# A nanobody against a Bacteroidota toxin

The starting design was a 119-residue nanobody set against a helical stretch and neighbouring loops of a toxin from Bacteroidota. Nothing here was measured: every structure and every effect on binding was computed.

Target, possibly one domain of the toxin: MVTKEVVEAFLKEFHQKLKIFSIIFRDDRGKNAQTLAELEITPKYRETVIKEIKVEDYCQGPIVDTLNHMGDMWVFGKDIKGQEVYIKISLGQENTNTICVSFHIAEYKMNYKFKGEKQ

Starting nanobody: EVQLVESGGGVVQPGGSLRLSCAASGFTVSGSYTYWYRQAAGIERELIASISRGGSTEYVDSVKGRFTISRDNSENTMYLQMNSLRAEDTGLYYCAALVLEDGIWNLYWGQGTLVTVSS

The predicted pose of the binder on its target:
């Protein structure tokens, strides 16, 4: 089972790598661009949201990437303007940008494994 | 059957060095997330170092710069090199692995190896 400490280790590495190499956004289905328009937020604000992801936002992962060579993917949820937003991120390849694989309004209610838990 | 067996613990003076080993069987260390934890008397187990499946490493601040986690994929073994040891590093050291089995991530533990740093 994925523990809180395992997620904390991933986030520490992700945020450090994001600071060094920045982040790219994939939008293979157009949902990410549509979400920015629906929420009336900027790409810059989206990046701020991702920089503020915490362990309590964890929903799922790691998810093995067998097709796209982006690395394992981790799923988080955030509330933005009253809407639950699905965020899927990856460390990416060695010495390159981090990747936001998905950023869109959640299609189903998300399950937060560590939200509301006392340590 | 998944097994993790730690070795290399012992008694060392402050400022000394020690190398812990964790031999893995039943899975490949390169296909998993691997960790070192430690537990001092009367305290909960603490994650101190990690290697992601992609090979990147992270450390808690208290050991950063003094401890190095590594793995040897050909020997299916991971290591913790501990330098500049301090009395507060005394404890039981566990290796752990997050292993994907039939679509489910399971966390496995070794039995621990004792490290004592005494003046």

Numbering runs sequentially along each chain, without an antibody scheme. In the binder's CDR1, Y33 lay against target P62, D72 and W74, and Y35 against target V6. In CDR2, R53 formed a salt bridge with target D72, while S56 and E58 faced target E13 on the helix. In CDR3, L98 and W105 met the target's N-terminus and P62.

Each mutant carried one substitution and was compared with its parent, the best design up to that point.

## 1. S50F

The binder received S50F, and the predicted outcome was a steep decline in binding. Binder S50, in CDR2, had only grazed target A9, and the mutant could not be placed with confidence. Possibly there was too little room for a ring so near the helix. The parent was kept.

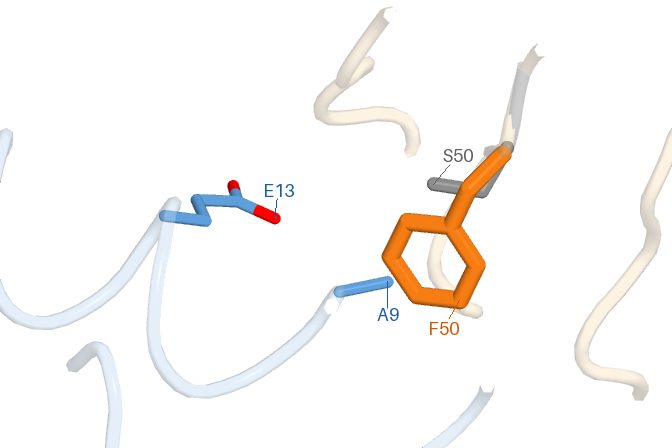
S50F laid onto the parent's pose near target A9 and E13, with the old side chain gray, the new one orange and target residues blue. Dashes in these pictures mark polar contacts in a single prediction; the text counts only contacts that most of the models share.

## 2. Y33F

Y33F made predicted binding much weaker. The tyrosine had rested against target P62, D72 and W74 and hydrogen-bonded to D72. Phenylalanine kept the ring but lacked the hydroxyl, which suggested that the hydrogen bond mattered, although the mutant gave no reliable pose to confirm this. Tyrosine stayed.

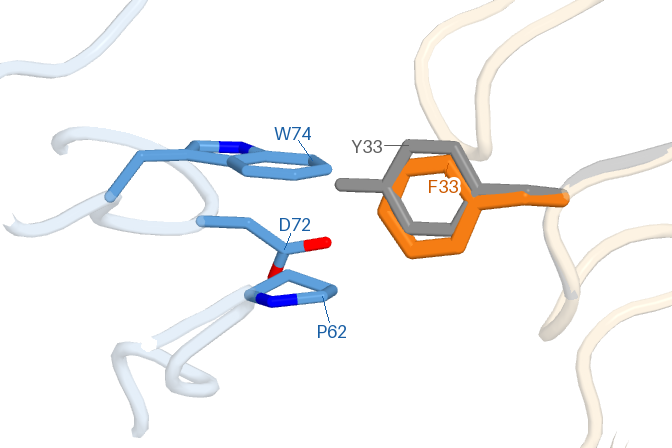
Y33F laid onto the parent's pose, with target P62, D72 and W74.

## 3. E58F

Against the target, the E58F mutant was predicted to perform far better than the parent. Glutamate had lain against target K12 and E13; phenylalanine kept both contacts and added target Q16. The ring probably suited the aliphatic parts of these side chains, and it removed a negative charge from beside target E13.

Other contacts shifted too. Binder Y35 gained target A9, and binder Y37 and R45 engaged target E5 through a hydrogen bond to its backbone and a salt bridge, respectively. Binder Y59 and D61 lost their bonds to target K12. This mutant became the parent.

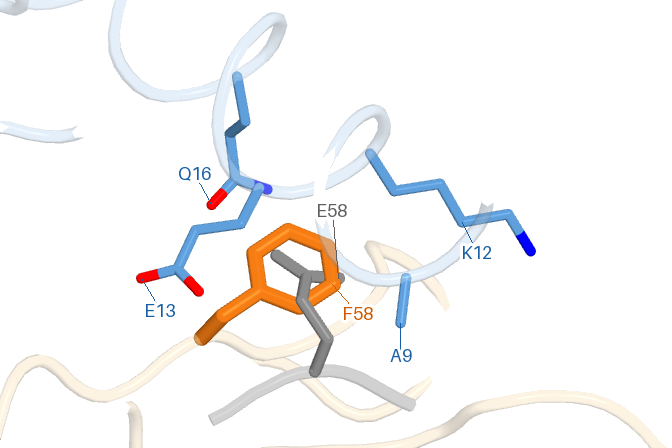
E58F with target A9, K12, E13 and Q16.

## 4. S56F

Put simply, S56F was predicted to make the binder stick more tightly. Serine had hydrogen-bonded to target E13, whereas phenylalanine spread across target E13, Q16, K17 and I20, plausibly burying more nonpolar surface. Binder S50 took over hydrogen bonding to target E13, while binder R53 and L98 lost their packing with target V64 and V2, respectively. The substitution was carried forward alongside E58F.

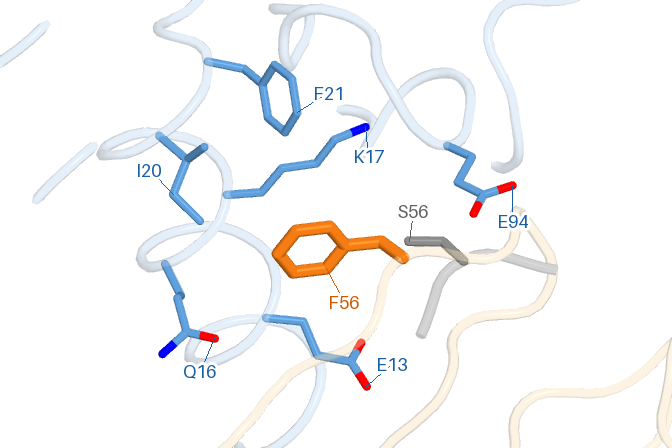
S56F with target E13, Q16, K17, I20, F21 and E94.

## 5. T57Y

The substitution T57Y brought essentially no change in predicted binding. Although this CDR2 position lay between the two phenylalanines in sequence, threonine and tyrosine alike only brushed target Q16. The added ring apparently found little to cover, and it was not kept.

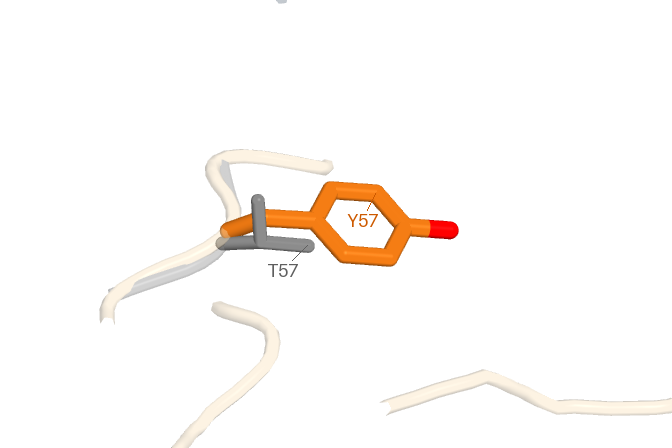
T57Y, with no target residue close enough to be drawn.

## 6. Y35H

Y35H weakened modelled binding greatly. Tyrosine had rested on target A9, but histidine made only glancing contact with target A9 and E13, and binder F56 lost its packing with target E13 and Q16. The smaller, more polar ring may have seated the binder less well on the helix. The parent stood.

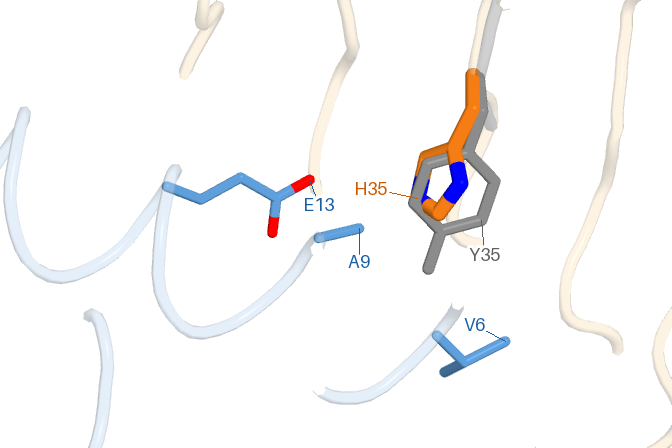
Y35H with target V6, A9 and E13.

## 7. W105L

The W105L mutant was predicted to perform far worse than the parent. Leucine preserved the main-chain hydrogen bond with target M1 and still touched target P62. It lost tryptophan's packing with target V2 and its hydrogen bond to the P62 backbone, and binder F56 came away from target Q16 and I20. The indole's breadth and its NH donor probably both counted, and tryptophan was retained.

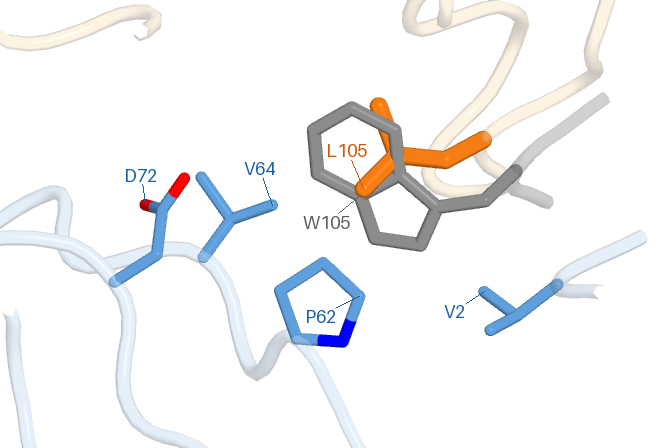
W105L with target V2, P62, V64 and D72.

## 8. F58K

With F58K, the binder was expected to stick far less tightly. The ring had covered target K12, E13 and Q16, and no dependable pose emerged with lysine. A flexible, charged chain was presumably a poor replacement for a flat surface, especially beside target K12. The mutant was set aside.

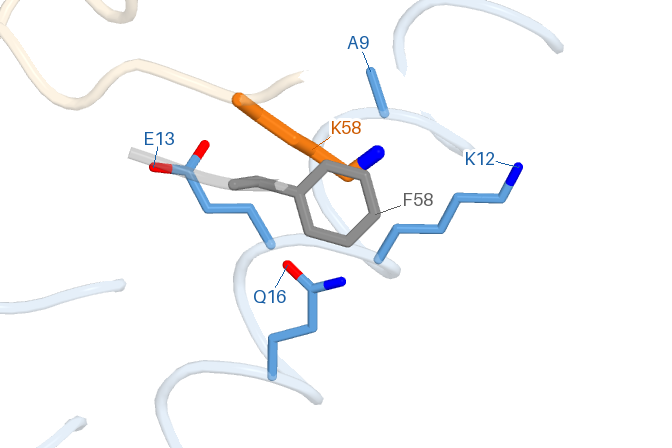
F58K with target A9, K12, E13 and Q16.

## 9. N106D

N106D was introduced into CDR3, and computed binding stayed about the same. Asparagine and aspartate each hydrogen-bonded to the backbone of target M1, so the contact survived the added charge. The parent remained in place.

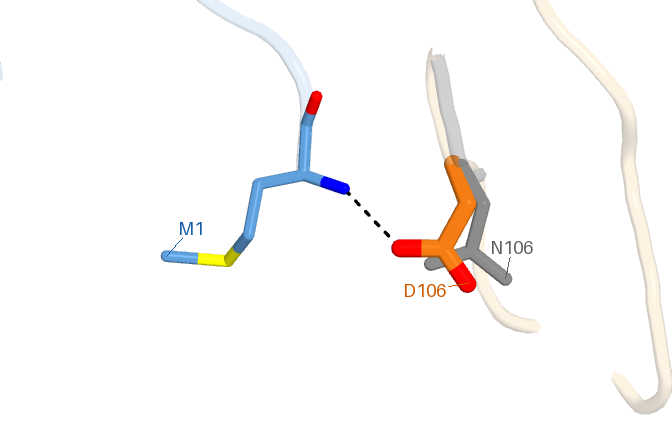
N106D with target M1.

## 10. F58Y

F58Y made no appreciable difference to predicted binding. Tyrosine covered target K12, E13 and Q16 as phenylalanine had, suggesting that the ring was the useful feature and the hydroxyl merely tolerated. Phenylalanine was kept.

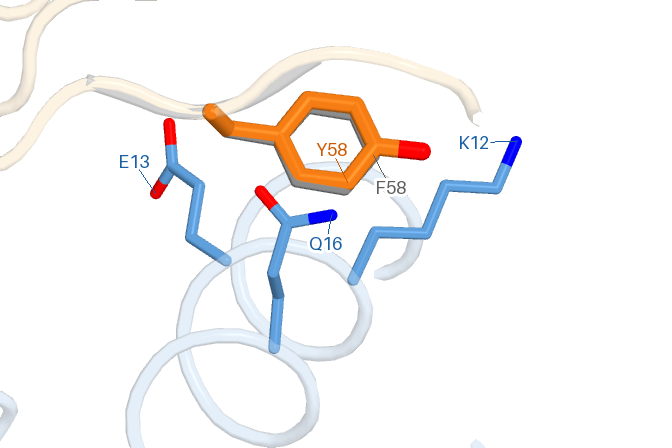
F58Y with target K12, E13 and Q16.

## 11. G55K

The G55K mutant performed on par with the parent in the predictions. Glycine at this CDR2 position had scarcely reached target E94, and lysine lay against it. Despite their opposite charges, no salt bridge appeared, and the new packing apparently added little. Glycine stayed.

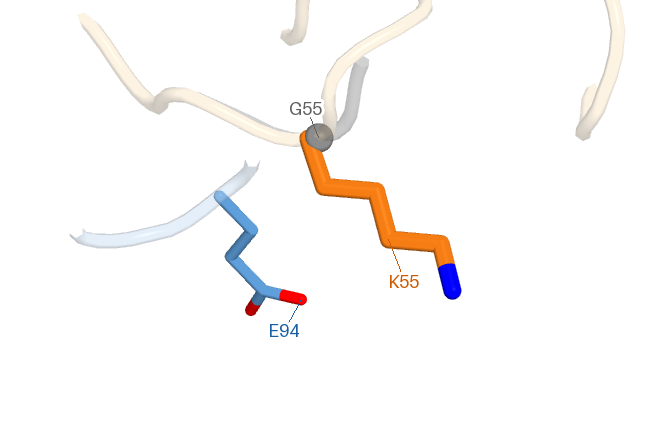
G55K with target E94.

## 12. Y35N

Y35N was predicted to loosen the binder's hold greatly. Where tyrosine had pressed on target A9, asparagine only skimmed target A9 and E13. Binder S50 gained packing with target E13, but binder F56 lost it with target E13, Q16 and I20. As with histidine, a smaller residue here seemed to unsettle CDR2. The parent was retained.

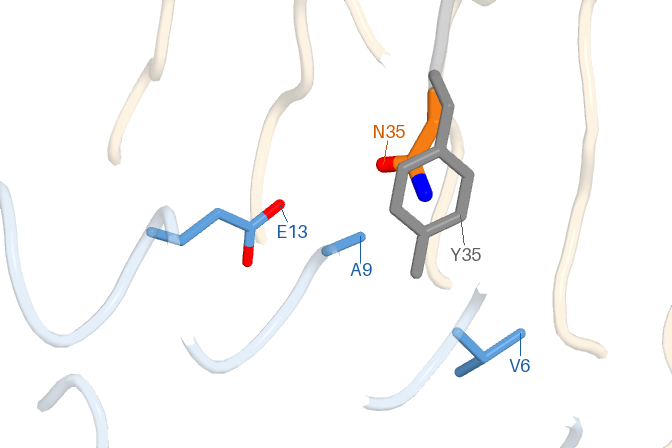
Y35N with target V6, A9 and E13.

## 13. F56K

The binder was given F56K, and predicted binding fell sharply. The ring's broad contact with target E13, Q16, K17 and I20 shrank to a slight touch on K17, a residue of like charge to the new lysine. Hydrogen bonds from binder S50 to target E13 and from the binder's Y59 backbone to target Q16 also disappeared. Lost packing, perhaps compounded by repulsion, was the likely cause, and the mutant was dropped.

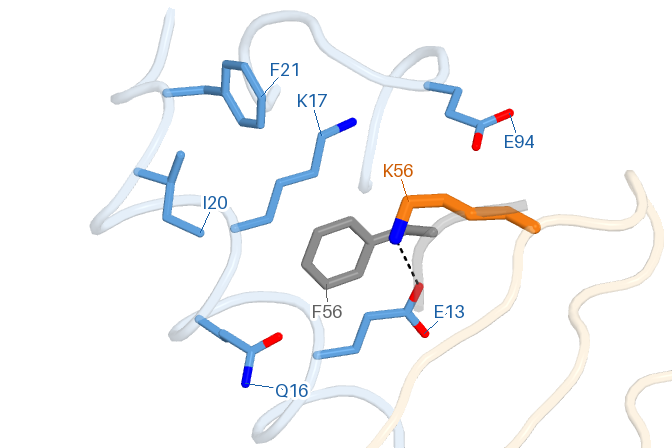
F56K with target E13, Q16, K17, I20, F21 and E94.

## 14. Y35R

Y35R made computed binding much weaker. Tyrosine had sat against target A9, but the mutant's placement was too uncertain for new contacts to be read. Since arginine is also large, size alone seemed insufficient, and tyrosine's shape or neutrality probably mattered. The parent was unchanged.

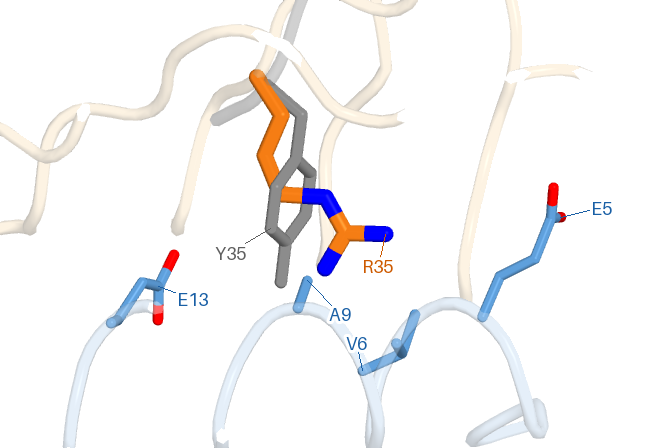
Y35R laid onto the parent's pose, with target E5, V6, A9 and E13.

## 15. F56E

Against the target, the F56E mutant was predicted to perform worse than the parent. Glutamate touched target K17 and E94 and formed a salt bridge with K17. However, it gave up the ring's packing with target E13, Q16 and I20 and brought like charge close to E13, which lost its hydrogen bond with binder S50. The salt bridge may explain why the decline was milder than with lysine. Phenylalanine stayed.

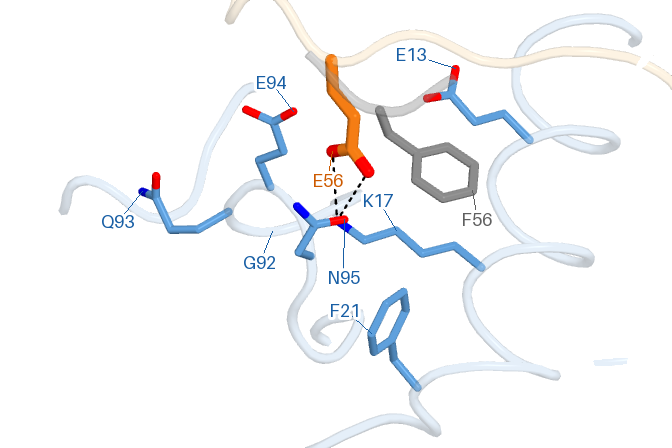
F56E with target E13, K17, F21 and G92 through N95.

## 16. L98K

Put simply, L98K was expected to make the binder stick much less tightly. Leucine had nestled against target V6 and P62, and the lysine mutant yielded no trustworthy pose. Burying a charge against these nonpolar residues was probably too costly. Leucine was kept.

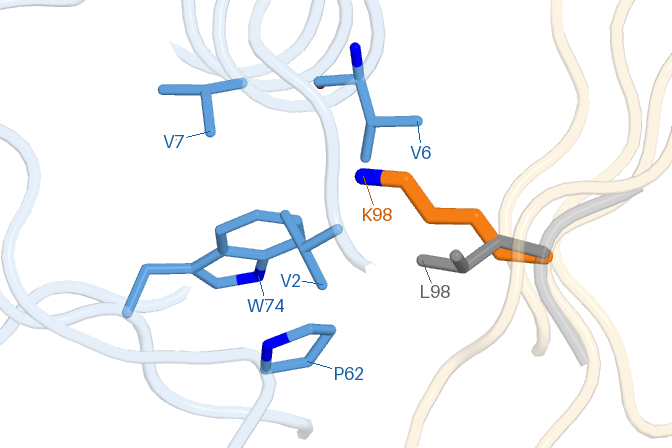
L98K laid onto the parent's pose, with target V2, V6, V7, P62 and W74.

## The final design and the target's preferences

The best design carried E58F and S56F. It had a confidently modelled interface and was predicted to bind far better than the starting nanobody.

Final nanobody: EVQLVESGGGVVQPGGSLRLSCAASGFTVSGSYTYWYRQAAGIERELIASISRGGFTFYVDSVKGRFTISRDNSENTMYLQMNSLRAEDTGLYYCAALVLEDGIWNLYWGQGTLVTVSS

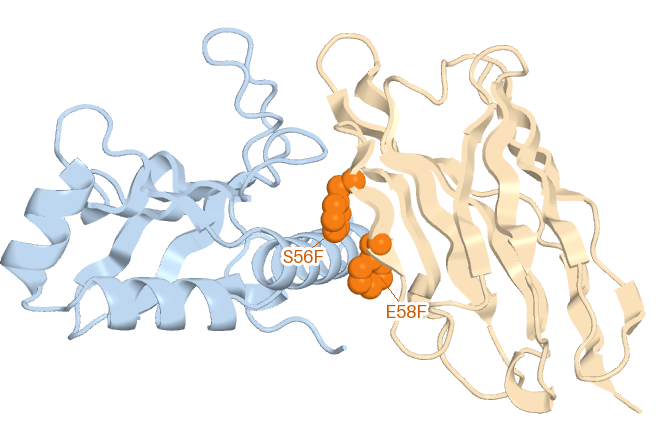
The whole final complex, with the target pale blue, the binder pale orange and the substituted side chains F56 and F58 as orange spheres.

Along the target helix from K12 to I20, the predictions favored aromatic rings, despite the many charged residues there. Phenylalanine did best of the residues tried at binder position 56, and phenylalanine or tyrosine at 58. Both lysine and glutamate fared worse at each position.

Elsewhere, they favored keeping the binder's original anchors: Y33 with its hydroxyl toward target D72, Y35 against target A9, nonpolar L98 against target V6 and P62, and W105 for both packing and hydrogen bonding at target P62. The substitutions tried at binder positions 55, 57 and 106 were tolerated without gain. The changes to avoid in the binder, as far as the predictions showed, were a bulky ring at 50, loss of the hydroxyl at 33, smaller side chains at 35 or 105, and charge at 35, 56, 58 or 98.